An antibody Fv against a heavy-metal-associated protein

The starting design is an antibody Fv that sits across the strands and neighbouring loops of its target, a heavy-metal-associated domain-containing protein from Fodinibius. Every structure and binding change here comes from a computer model judging predicted interfaces, and none is measured.

Target sequence: MQQSMKEKNIISENLKVLVFSSDINTRIKANRTKKELMALDGVYRADVDLDDPDKVLRIECHPQYEAALIEEKMTKLGFRSDRLI

Starting design: VH: QVQLQQSGPGLVKPSQTLSLTCGISGDSISNYLSYWNWLRQSPSRGLEWLGRTFRLSSGGNDYAVSMKSRITINPDTSRNQFSLQLNSVTPEDTAVYYCARVGEIGNNLTNRGTDVWGRGTLVTVSS VL: QSVLTQPPSASGTPGQRVTISCSGSSSNFERSPVNWYQQVPGKPPKLLIYYNNKRPSGVSDRFSGSKSGTSASLAISGLQSEDEADYYCEATVVKPFSLVFGGGTKLTVL

Co-folded model of the target and the binder:
């Protein structure tokens, strides 16, 4: 899985940032969401800004990663999310 | 227009800490889409990326592997600036240091580049 | 032992077309877009080409870029004396994150 990639190669890819509003409103929820999103192949970082009124979710990901896949995962975790522009 | 203003001493003694500051105008250090970088350049090594800070990095800044044990980059949101500290310098750290922004080009999430550069600060490490 | 290899120098005469290569040492760079920077002596680098072949606003169409596999190329047509500068290619590594620059190419206009 992702551990075998660490043993061999530098991963040289472009980087995309996606930004969403969310209803993630506790540190426990934010930590769980970060863990679950980081497990997705092609998601490199996930962070929630609990101090932002919109509870912003910031994602670093592969350029071809679709925002809809993030939203689908958020729904499965029980959260709302909406793409910010 | 985004501009970067560098400040800091140009001469540092070996074993001391190199400290530089970069002020930002025309953008915010808190911009979710911007990355705030330090780089350096010398004749022997060319351009080297040192590290970056960004919104929500939360002490998880990215640093060049070769520099990770000696480097700290700190944002200051109240002053809209970010700093570089490089500990335990030697003459090999003599270089022109740049702060720079990596941002989105042409409103495309996948098109990123180092599009704003400070003027550079020559730092000489010498006894 | 740069991850991105450039020739150390290139030259041409005014009006000519010059190319500068940038080669990745590993197949990992096949999918990585390449950026190019121009650095005139005494000034900071300036973004010249992004995402292999795209020009920022204000960059002359005499500059063009291409990429095939792990090899990228910057071309300068209609060479002019002000094109005398250092040129760097750059790619992103995402794990662990870093920006990787080529060694640079010093272009001399004869």
């Amino acid at each position: 899985m992702q551990q075998s990639m660490k043993e061999k190669n530098i991963i040289s890819e472009n980087l995309k940032v996606l930004v969403f509003s969310s209803d993630i409103n506790t540190r426990i929820k934010a930590n769980r969401t970060k863990k679950e999103l980081m497990a997705l192949d092609g998601v490199y970082r996930a962070d929630v800004d609990l101090d932002d009124p919109d509870k912003v979710l910031r994602i670093e990901c592969h350029p071809q990663y679709e925002a809809a896949l993030i939203e689908e995962k958020m729904t499965k975790l029980g959260f709302r999310s909406d793409r910010l522009i | 227009q985004v501009q970067l203003q560098q400040s800091g001493p140009g001469l540092v003694k070996p074993s001391q800490t190199l400290s530089l500051t970069c002020g930002i105008s025309g953008d915010s250090i808190s911009n979710y889409l911007s990355y705030w970088n330090w780089l350096r350049q010398s004749p022997s090594r060319g351009l080297e990326w040192l590290g970056r800070t960004f919104r929500l990095s939360s002490g998880g800044n990215d640093y060049a592997v070769s520099m990770k044990s000696r480097i700290t980059i700190n944002p200051d949101t109240s002053r809209n600036q970010f700093s570089l500290q490089l500990n335990s310098v030697t003459p090999e750290d003599t270089a022109v240091y740049y702060c720079a922004r990596v941002g989105e080009i042409g409103n495309n999430l996948t098109n990123r580049g180092t599009d704003v550069w400070g003027r550079g600060t020559l730092v000489t490490v010498s006894s | 032992q740069s991850v991105l290899t450039q020739p150390p120098s290139a030259s041409g005469t005014p009006g000519q077309r010059v190319t500068i290569s940038c080669s990745g040492s590993s197949s990992n760079f096949e999918r990585s877009p390449v950026n190019w920077y121009q650095q005139v002596p005494g000034k900071p680098p300036k973004l010249l080409i992004y995402y292999n072949n795209k020009r920022p606003s204000g960059v002359s169409d005499r500059f063009s870029g291409s990429k095939s596999g792990t090899s990228a190329s910057l071309a300068i047509s209609g060479l002019q004396s002000e094109d005398e500068a250092d040129y760097y290619c750059e790619a992103t590594v995402v794990k662990p994150f870093s920006l990787v620059f080529g060694g640079g190419t010093k272009l001399t206009v004869l």

Binder residues carry H: for the heavy chain or L: for the light chain, and target residues have no prefix. Numbering is sequential along each chain.

The light chain follows the target from Ile10 to Asn14, with L:Thr92 and L:Val94 making backbone hydrogen bonds. On the heavy side, H:Tyr32 and H:Tyr35 meet a surface where Val17 and Val56 lie among the charged Asp49, Asp52, Arg58 and Glu60.

Problem. True or false: a variant with H:Thr110Leu and L:Val94Leu is predicted to bind less tightly than the starting design, our first baseline.

Solution. True, far less tightly in the model. H:Thr110 originally bonds through its backbone to Asn14, while L:Val94 nestles against Ile11, Glu13 and Tyr44. The variant cannot be placed reliably, so its contacts offer no explanation, and neither leucine can be blamed alone.

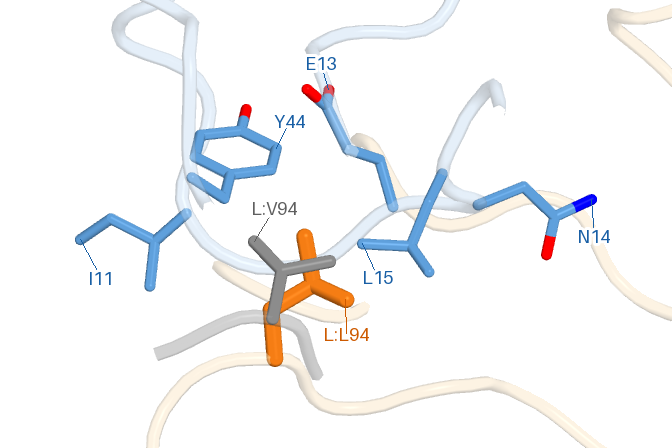
L:Val94Leu beside Ile11, Glu13 and Tyr44, with the old side chain gray, the new one orange and target residues blue. The close-ups each come from a single predicted structure, whose polar contacts are dashed; only those that persist from model to model count as bonds in the text.

Problem. Is L:Thr92Val likely to make the binder stickier toward the target?

Solution. No, it is predicted to be less sticky. Threonine's backbone bonds to Ser12 and Glu13 disappear, and valine only grazes Ile11 and Asn14. The two side chains are similar in shape, so the hydroxyl may help hold this loop in position.

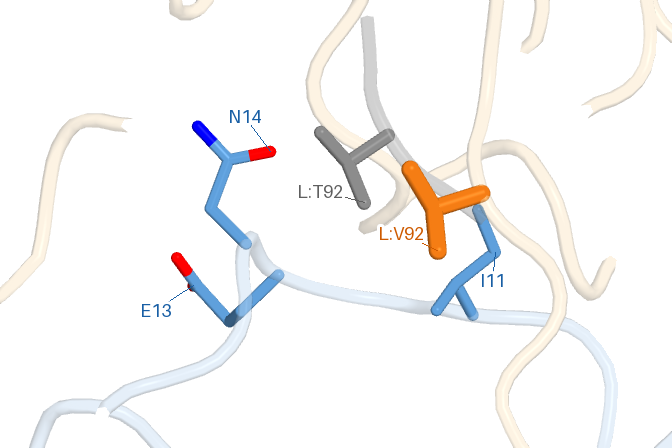
L:Thr92Val with Ile11, Glu13 and Asn14.

Problem. What would you expect L:Lys95Arg to do to binding strength, if anything?

Solution. Weaken it, the model predicts. Lysine, in the third light loop, rests against Ile11, whereas arginine lies against Asn9. Keeping the charge does not guarantee keeping the partner, and the baseline stands.

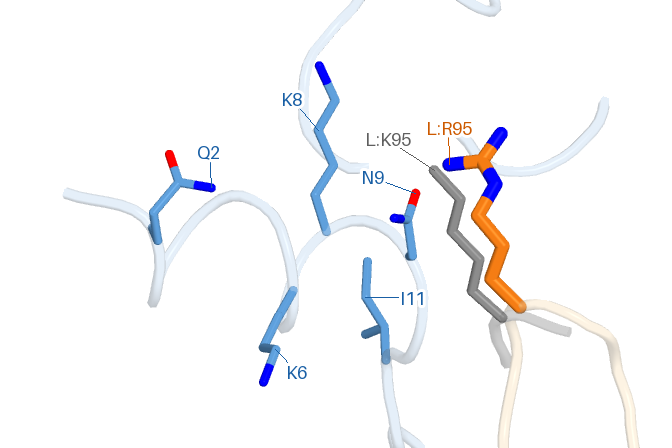
L:Lys95Arg with Lys8, Asn9 and Ile11.

Problem. Consider H:Arg55Lys with L:Arg31His. Does the pair raise, lower or preserve binding?

Solution. It raises predicted binding, and both replacements enter the baseline. H:Lys55 keeps the salt bridge from the second heavy loop to Asp49, and neighbouring H:Leu56 gains contact with Val48. L:His31 gives up a salt bridge to Glu13 and merely brushes Ser12. That bridge seems dispensable, though neither replacement can take the credit alone.

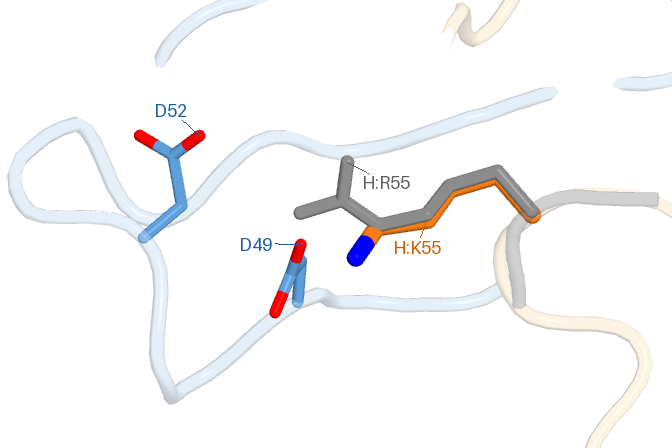
H:Arg55Lys with Asp49 and Asp52.

Problem. Rate L:Lys95Arg as a modification to this new baseline.

Solution. Harmful, by prediction. Here lysine leans on Tyr44, and arginine touches both Tyr44 and Ile10. However, the hydrogen bonds from L:Asn28 to Ile10 and from L:Thr92 to Glu13 are lost, which may outweigh the added packing.

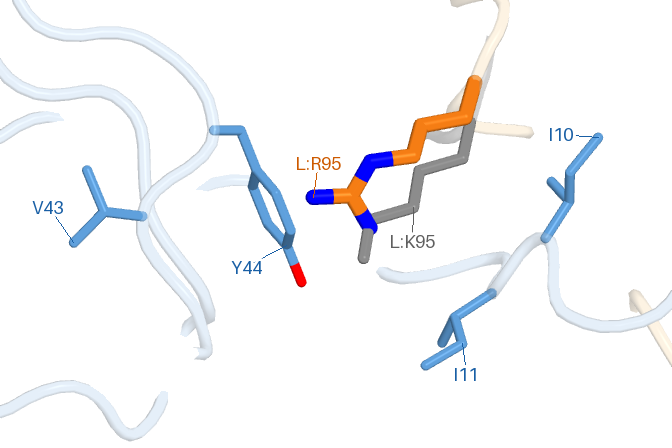
L:Lys95Arg with Ile10, Ile11 and Tyr44.

Problem. Can L:Thr92Lys be regarded as beneficial for engaging the target?

Solution. No, it is computed to be severely detrimental. The backbone bond to Glu13 goes, and lysine only skims Ile10, Ile11, Ser12 and Asn14. A long, charged side chain probably fits poorly where two backbones approach closely.

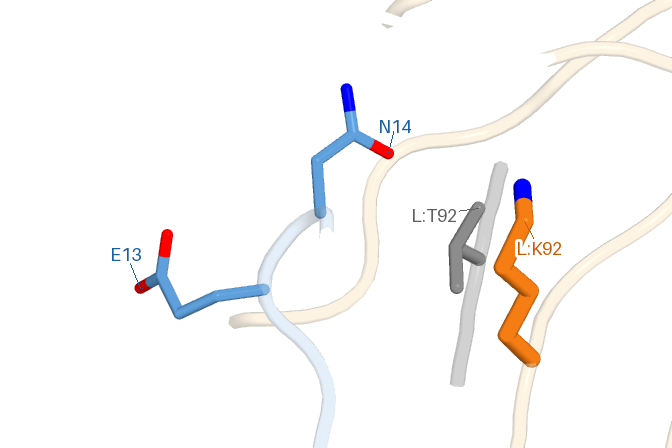
L:Thr92Lys with Glu13 and Asn14.

Problem. True or false: the variant combining L:Thr92Val and L:Lys95Arg is expected to bind less tightly than the baseline.

Solution. True, its predicted binding is weaker. L:Val92 touches Glu13 without the backbone bond, and L:Arg95 leaves Tyr44 for a faint contact with Asn9. L:Asn28 also loses its bond to Ile10. Neither replacement rescues the other.

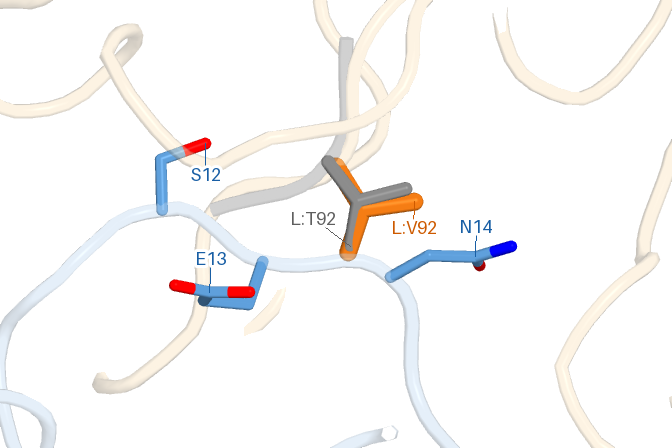
L:Thr92Val with Ser12, Glu13 and Asn14.

Problem. Is H:Thr110Phe likely to make the binder stickier?

Solution. No, it is modelled as much less sticky. Threonine, in the third heavy loop, makes a backbone bond to Asn14 and touches Pro63. Phenylalanine trades both for contact with Lys16, suggesting that the ring is too bulky to sit as threonine does.

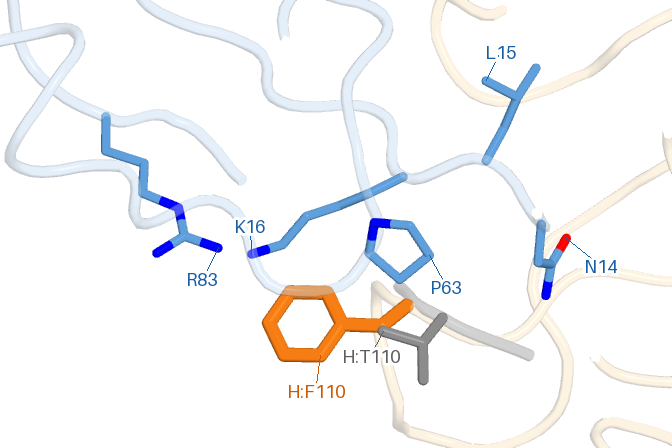
H:Thr110Phe with Asn14, Lys16 and Pro63.

Problem. What would you expect L:Phe97Pro to do to binding strength?

Solution. Strengthen it, according to the model, so proline joins the baseline. Phenylalanine lies against Leu15, while proline scarcely reaches Arg45, but nearby L:Lys95 gains a backbone bond to Ile11. Proline restricts backbone motion and may shape the third light loop for that pairing. The gain comes despite heavy-chain losses, including the salt bridge from H:Arg52 to Glu60.

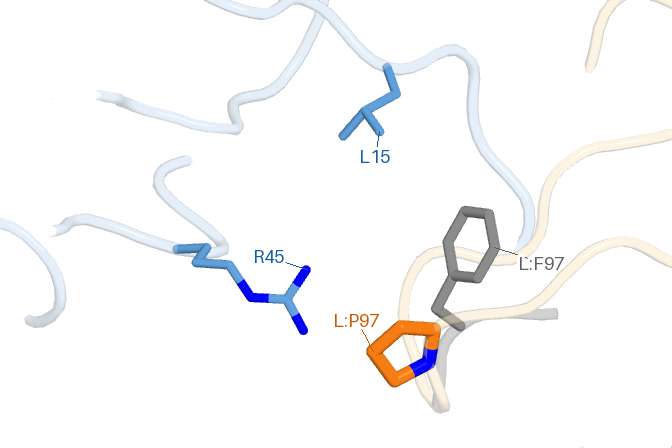
L:Phe97Pro with Leu15 and Arg45.

Problem. Consider H:Leu109Ala. Does it raise, lower or preserve binding?

Solution. It raises computed binding and is carried forward. Alanine still touches Lys16, so leucine's extra bulk in the third heavy loop appears unnecessary. Elsewhere L:Asn28 gains a bond to the Ile10 backbone and H:Thr110 leaves Pro63, perhaps because the interface settles differently.

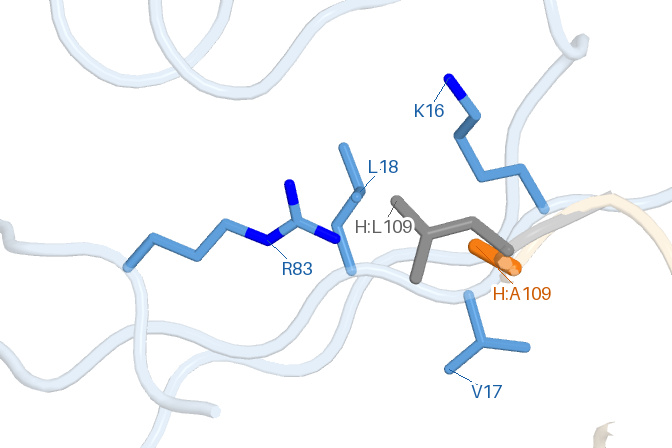
H:Leu109Ala with Lys16, Val17 and Arg83.

Problem. Rate L:Ser27Glu for its effect on binding.

Solution. Roughly neutral, by prediction, and serine stays. Neither residue keeps a steady hold on the target from this spot in the first light loop, so the added charge has no lasting partner there.

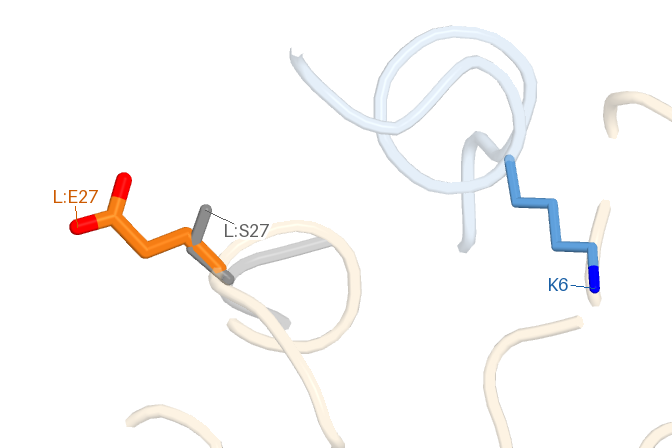
L:Ser27Glu with Lys6.

Problem. Can H:Lys55Tyr with L:Ser32His be regarded as beneficial?

Solution. No, the pair is predicted to be detrimental. Uncharged tyrosine cannot keep the salt bridge to Asp49, although H:Ser57 picks up hydrogen bonds there. Histidine still touches Ser12 but loses serine's hydrogen bonds to Ser12 and Glu13. Either loss could be responsible.

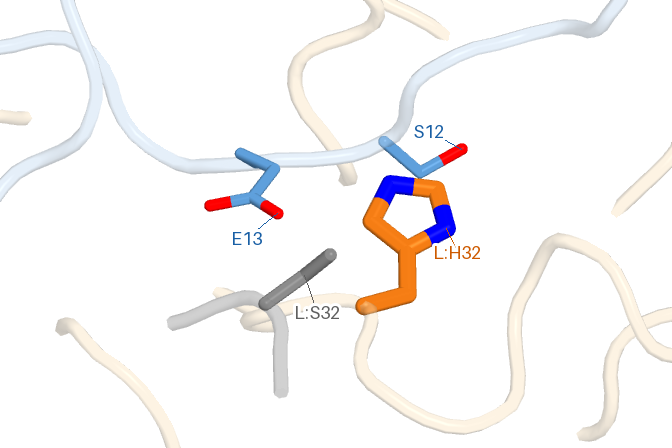
L:Ser32His with Ser12 and Glu13.

Problem. True or false: the H:Tyr32Leu variant is expected to bind less tightly than the baseline.

Solution. True, and the predicted loss is large. This tyrosine in the first heavy loop lies against Val19, Asp49, Val56 and Arg58, and hydrogen-bonds to Asp49 and Asp52. Leucine keeps both valine contacts and the backbone bond to Arg58, but has no hydroxyl for the aspartates. Hydrophobic contact alone seems insufficient.

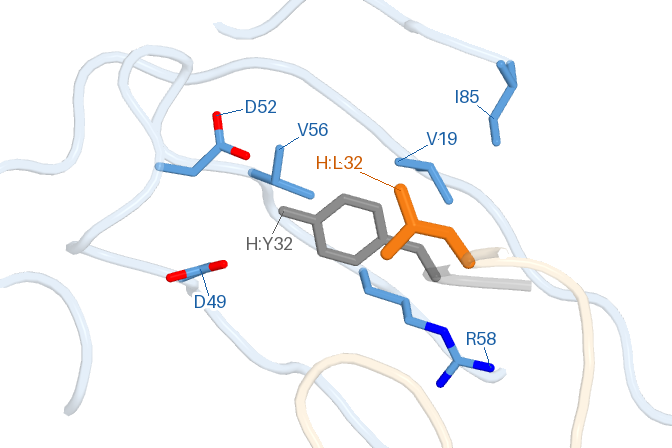
H:Tyr32Leu with Val19, Asp49, Asp52, Val56 and Arg58.

Problem. Is H:Arg112Lys likely to make the binder stickier?

Solution. No, less sticky in the model. Arginine, in the third heavy loop, only brushes Leu15 and Val17, while lysine settles against Asn14. That local change explains little, and the cost may lie in the light chain, where L:Asn28 loses its bond to Ile10 and L:Phe29 leaves Ser12.

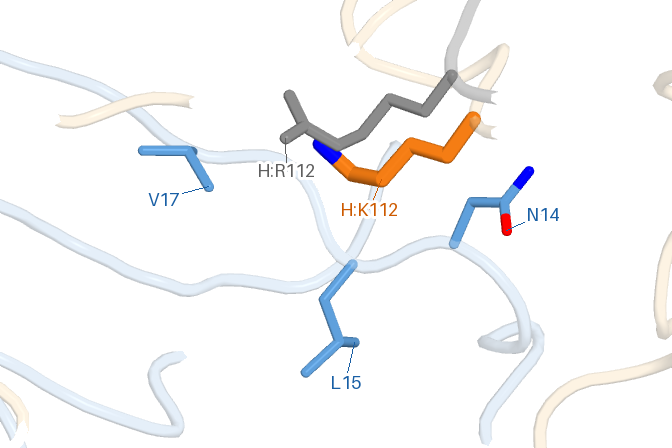
H:Arg112Lys with Asn14, Leu15 and Val17.

Problem. What would you expect H:Phe54Met with H:Leu56Phe to do to binding?

Solution. Weaken it greatly, the model predicts. H:Met54 meets Arg58 where phenylalanine met Arg45, while H:Phe56 keeps leucine's partners, Asp47, Val48, Asp49 and Arg58. The binder shifts on the target, and H:Tyr35 loses its Val17 contact and Arg58 hydrogen bond. Reshaping the second heavy loop may upset the wider fit, though the two effects cannot be separated.

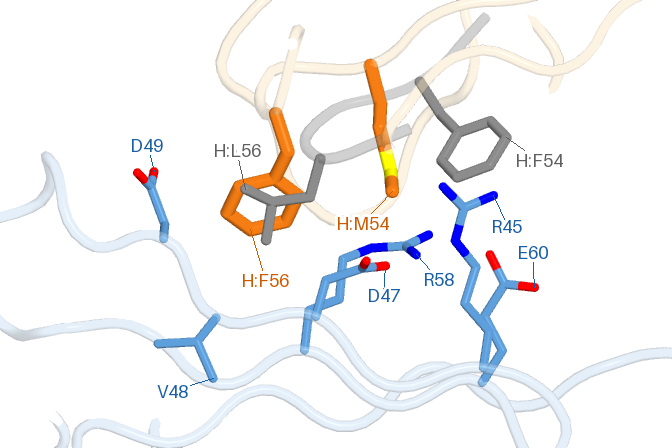
H:Phe54Met and H:Leu56Phe with Arg45, Asp47, Asp49 and Arg58.

Problem. Consider H:Tyr32Pro. Does it raise, lower or preserve binding?

Solution. It lowers predicted binding. Proline retains Val19 and the backbone bond to Arg58 but loses Val56 and both aspartates, again pointing to the value of tyrosine's ring and hydroxyl. The contacts do not explain why proline costs less than leucine.

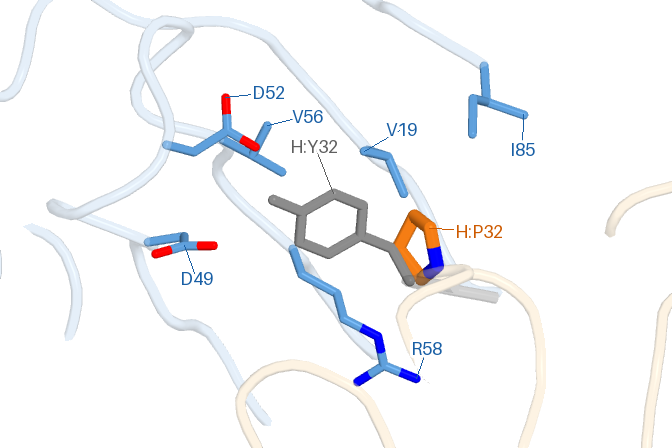
H:Tyr32Pro with Val19, Asp49, Asp52, Val56 and Arg58.

The best design carries H:Arg55Lys, H:Leu109Ala, L:Arg31His and L:Phe97Pro. Its interface is modelled with confidence, and it is predicted to bind far better than the starting design.

Final design: VH: QVQLQQSGPGLVKPSQTLSLTCGISGDSISNYLSYWNWLRQSPSRGLEWLGRTFKLSSGGNDYAVSMKSRITINPDTSRNQFSLQLNSVTPEDTAVYYCARVGEIGNNATNRGTDVWGRGTLVTVSS VL: QSVLTQPPSASGTPGQRVTISCSGSSSNFEHSPVNWYQQVPGKPPKLLIYYNNKRPSGVSDRFSGSKSGTSASLAISGLQSEDEADYYCEATVVKPPSLVFGGGTKLTVL

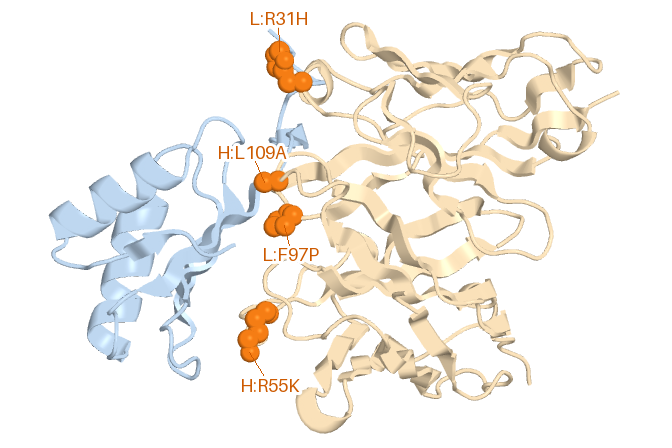
The final complex, with the target pale blue, the binder pale orange and side chains that differ from the start as orange spheres.

What, then, does this target want? Along Ile10 to Asn14, the predictions favor backbone pairing by L:Thr92, L:Val94 and L:Lys95, apparently helped by L:Pro97, with hydrogen bonds from the small polar L:Asn28 and L:Ser32. Near Asn14 and Lys16, they favor the compact H:Ala109 and H:Thr110.

On the charged face, they favor a ring with a hydroxyl at H:Tyr32, serving valines and aspartates together. The best design also offers Asp49 a positive charge at H:Lys55, packs with the hydrophobic H:Phe54 and H:Leu56, and bonds to Arg58 and Glu60 through H:Tyr35, although none of these is varied alone.

The predictions discourage bulk in place of H:Thr110, valine or lysine in place of L:Thr92, and leucine or proline in place of H:Tyr32. Even exchanging lysine and arginine at L:Lys95 or H:Arg112 is disfavored, so a replacement that looks conservative still has to be judged across the whole interface.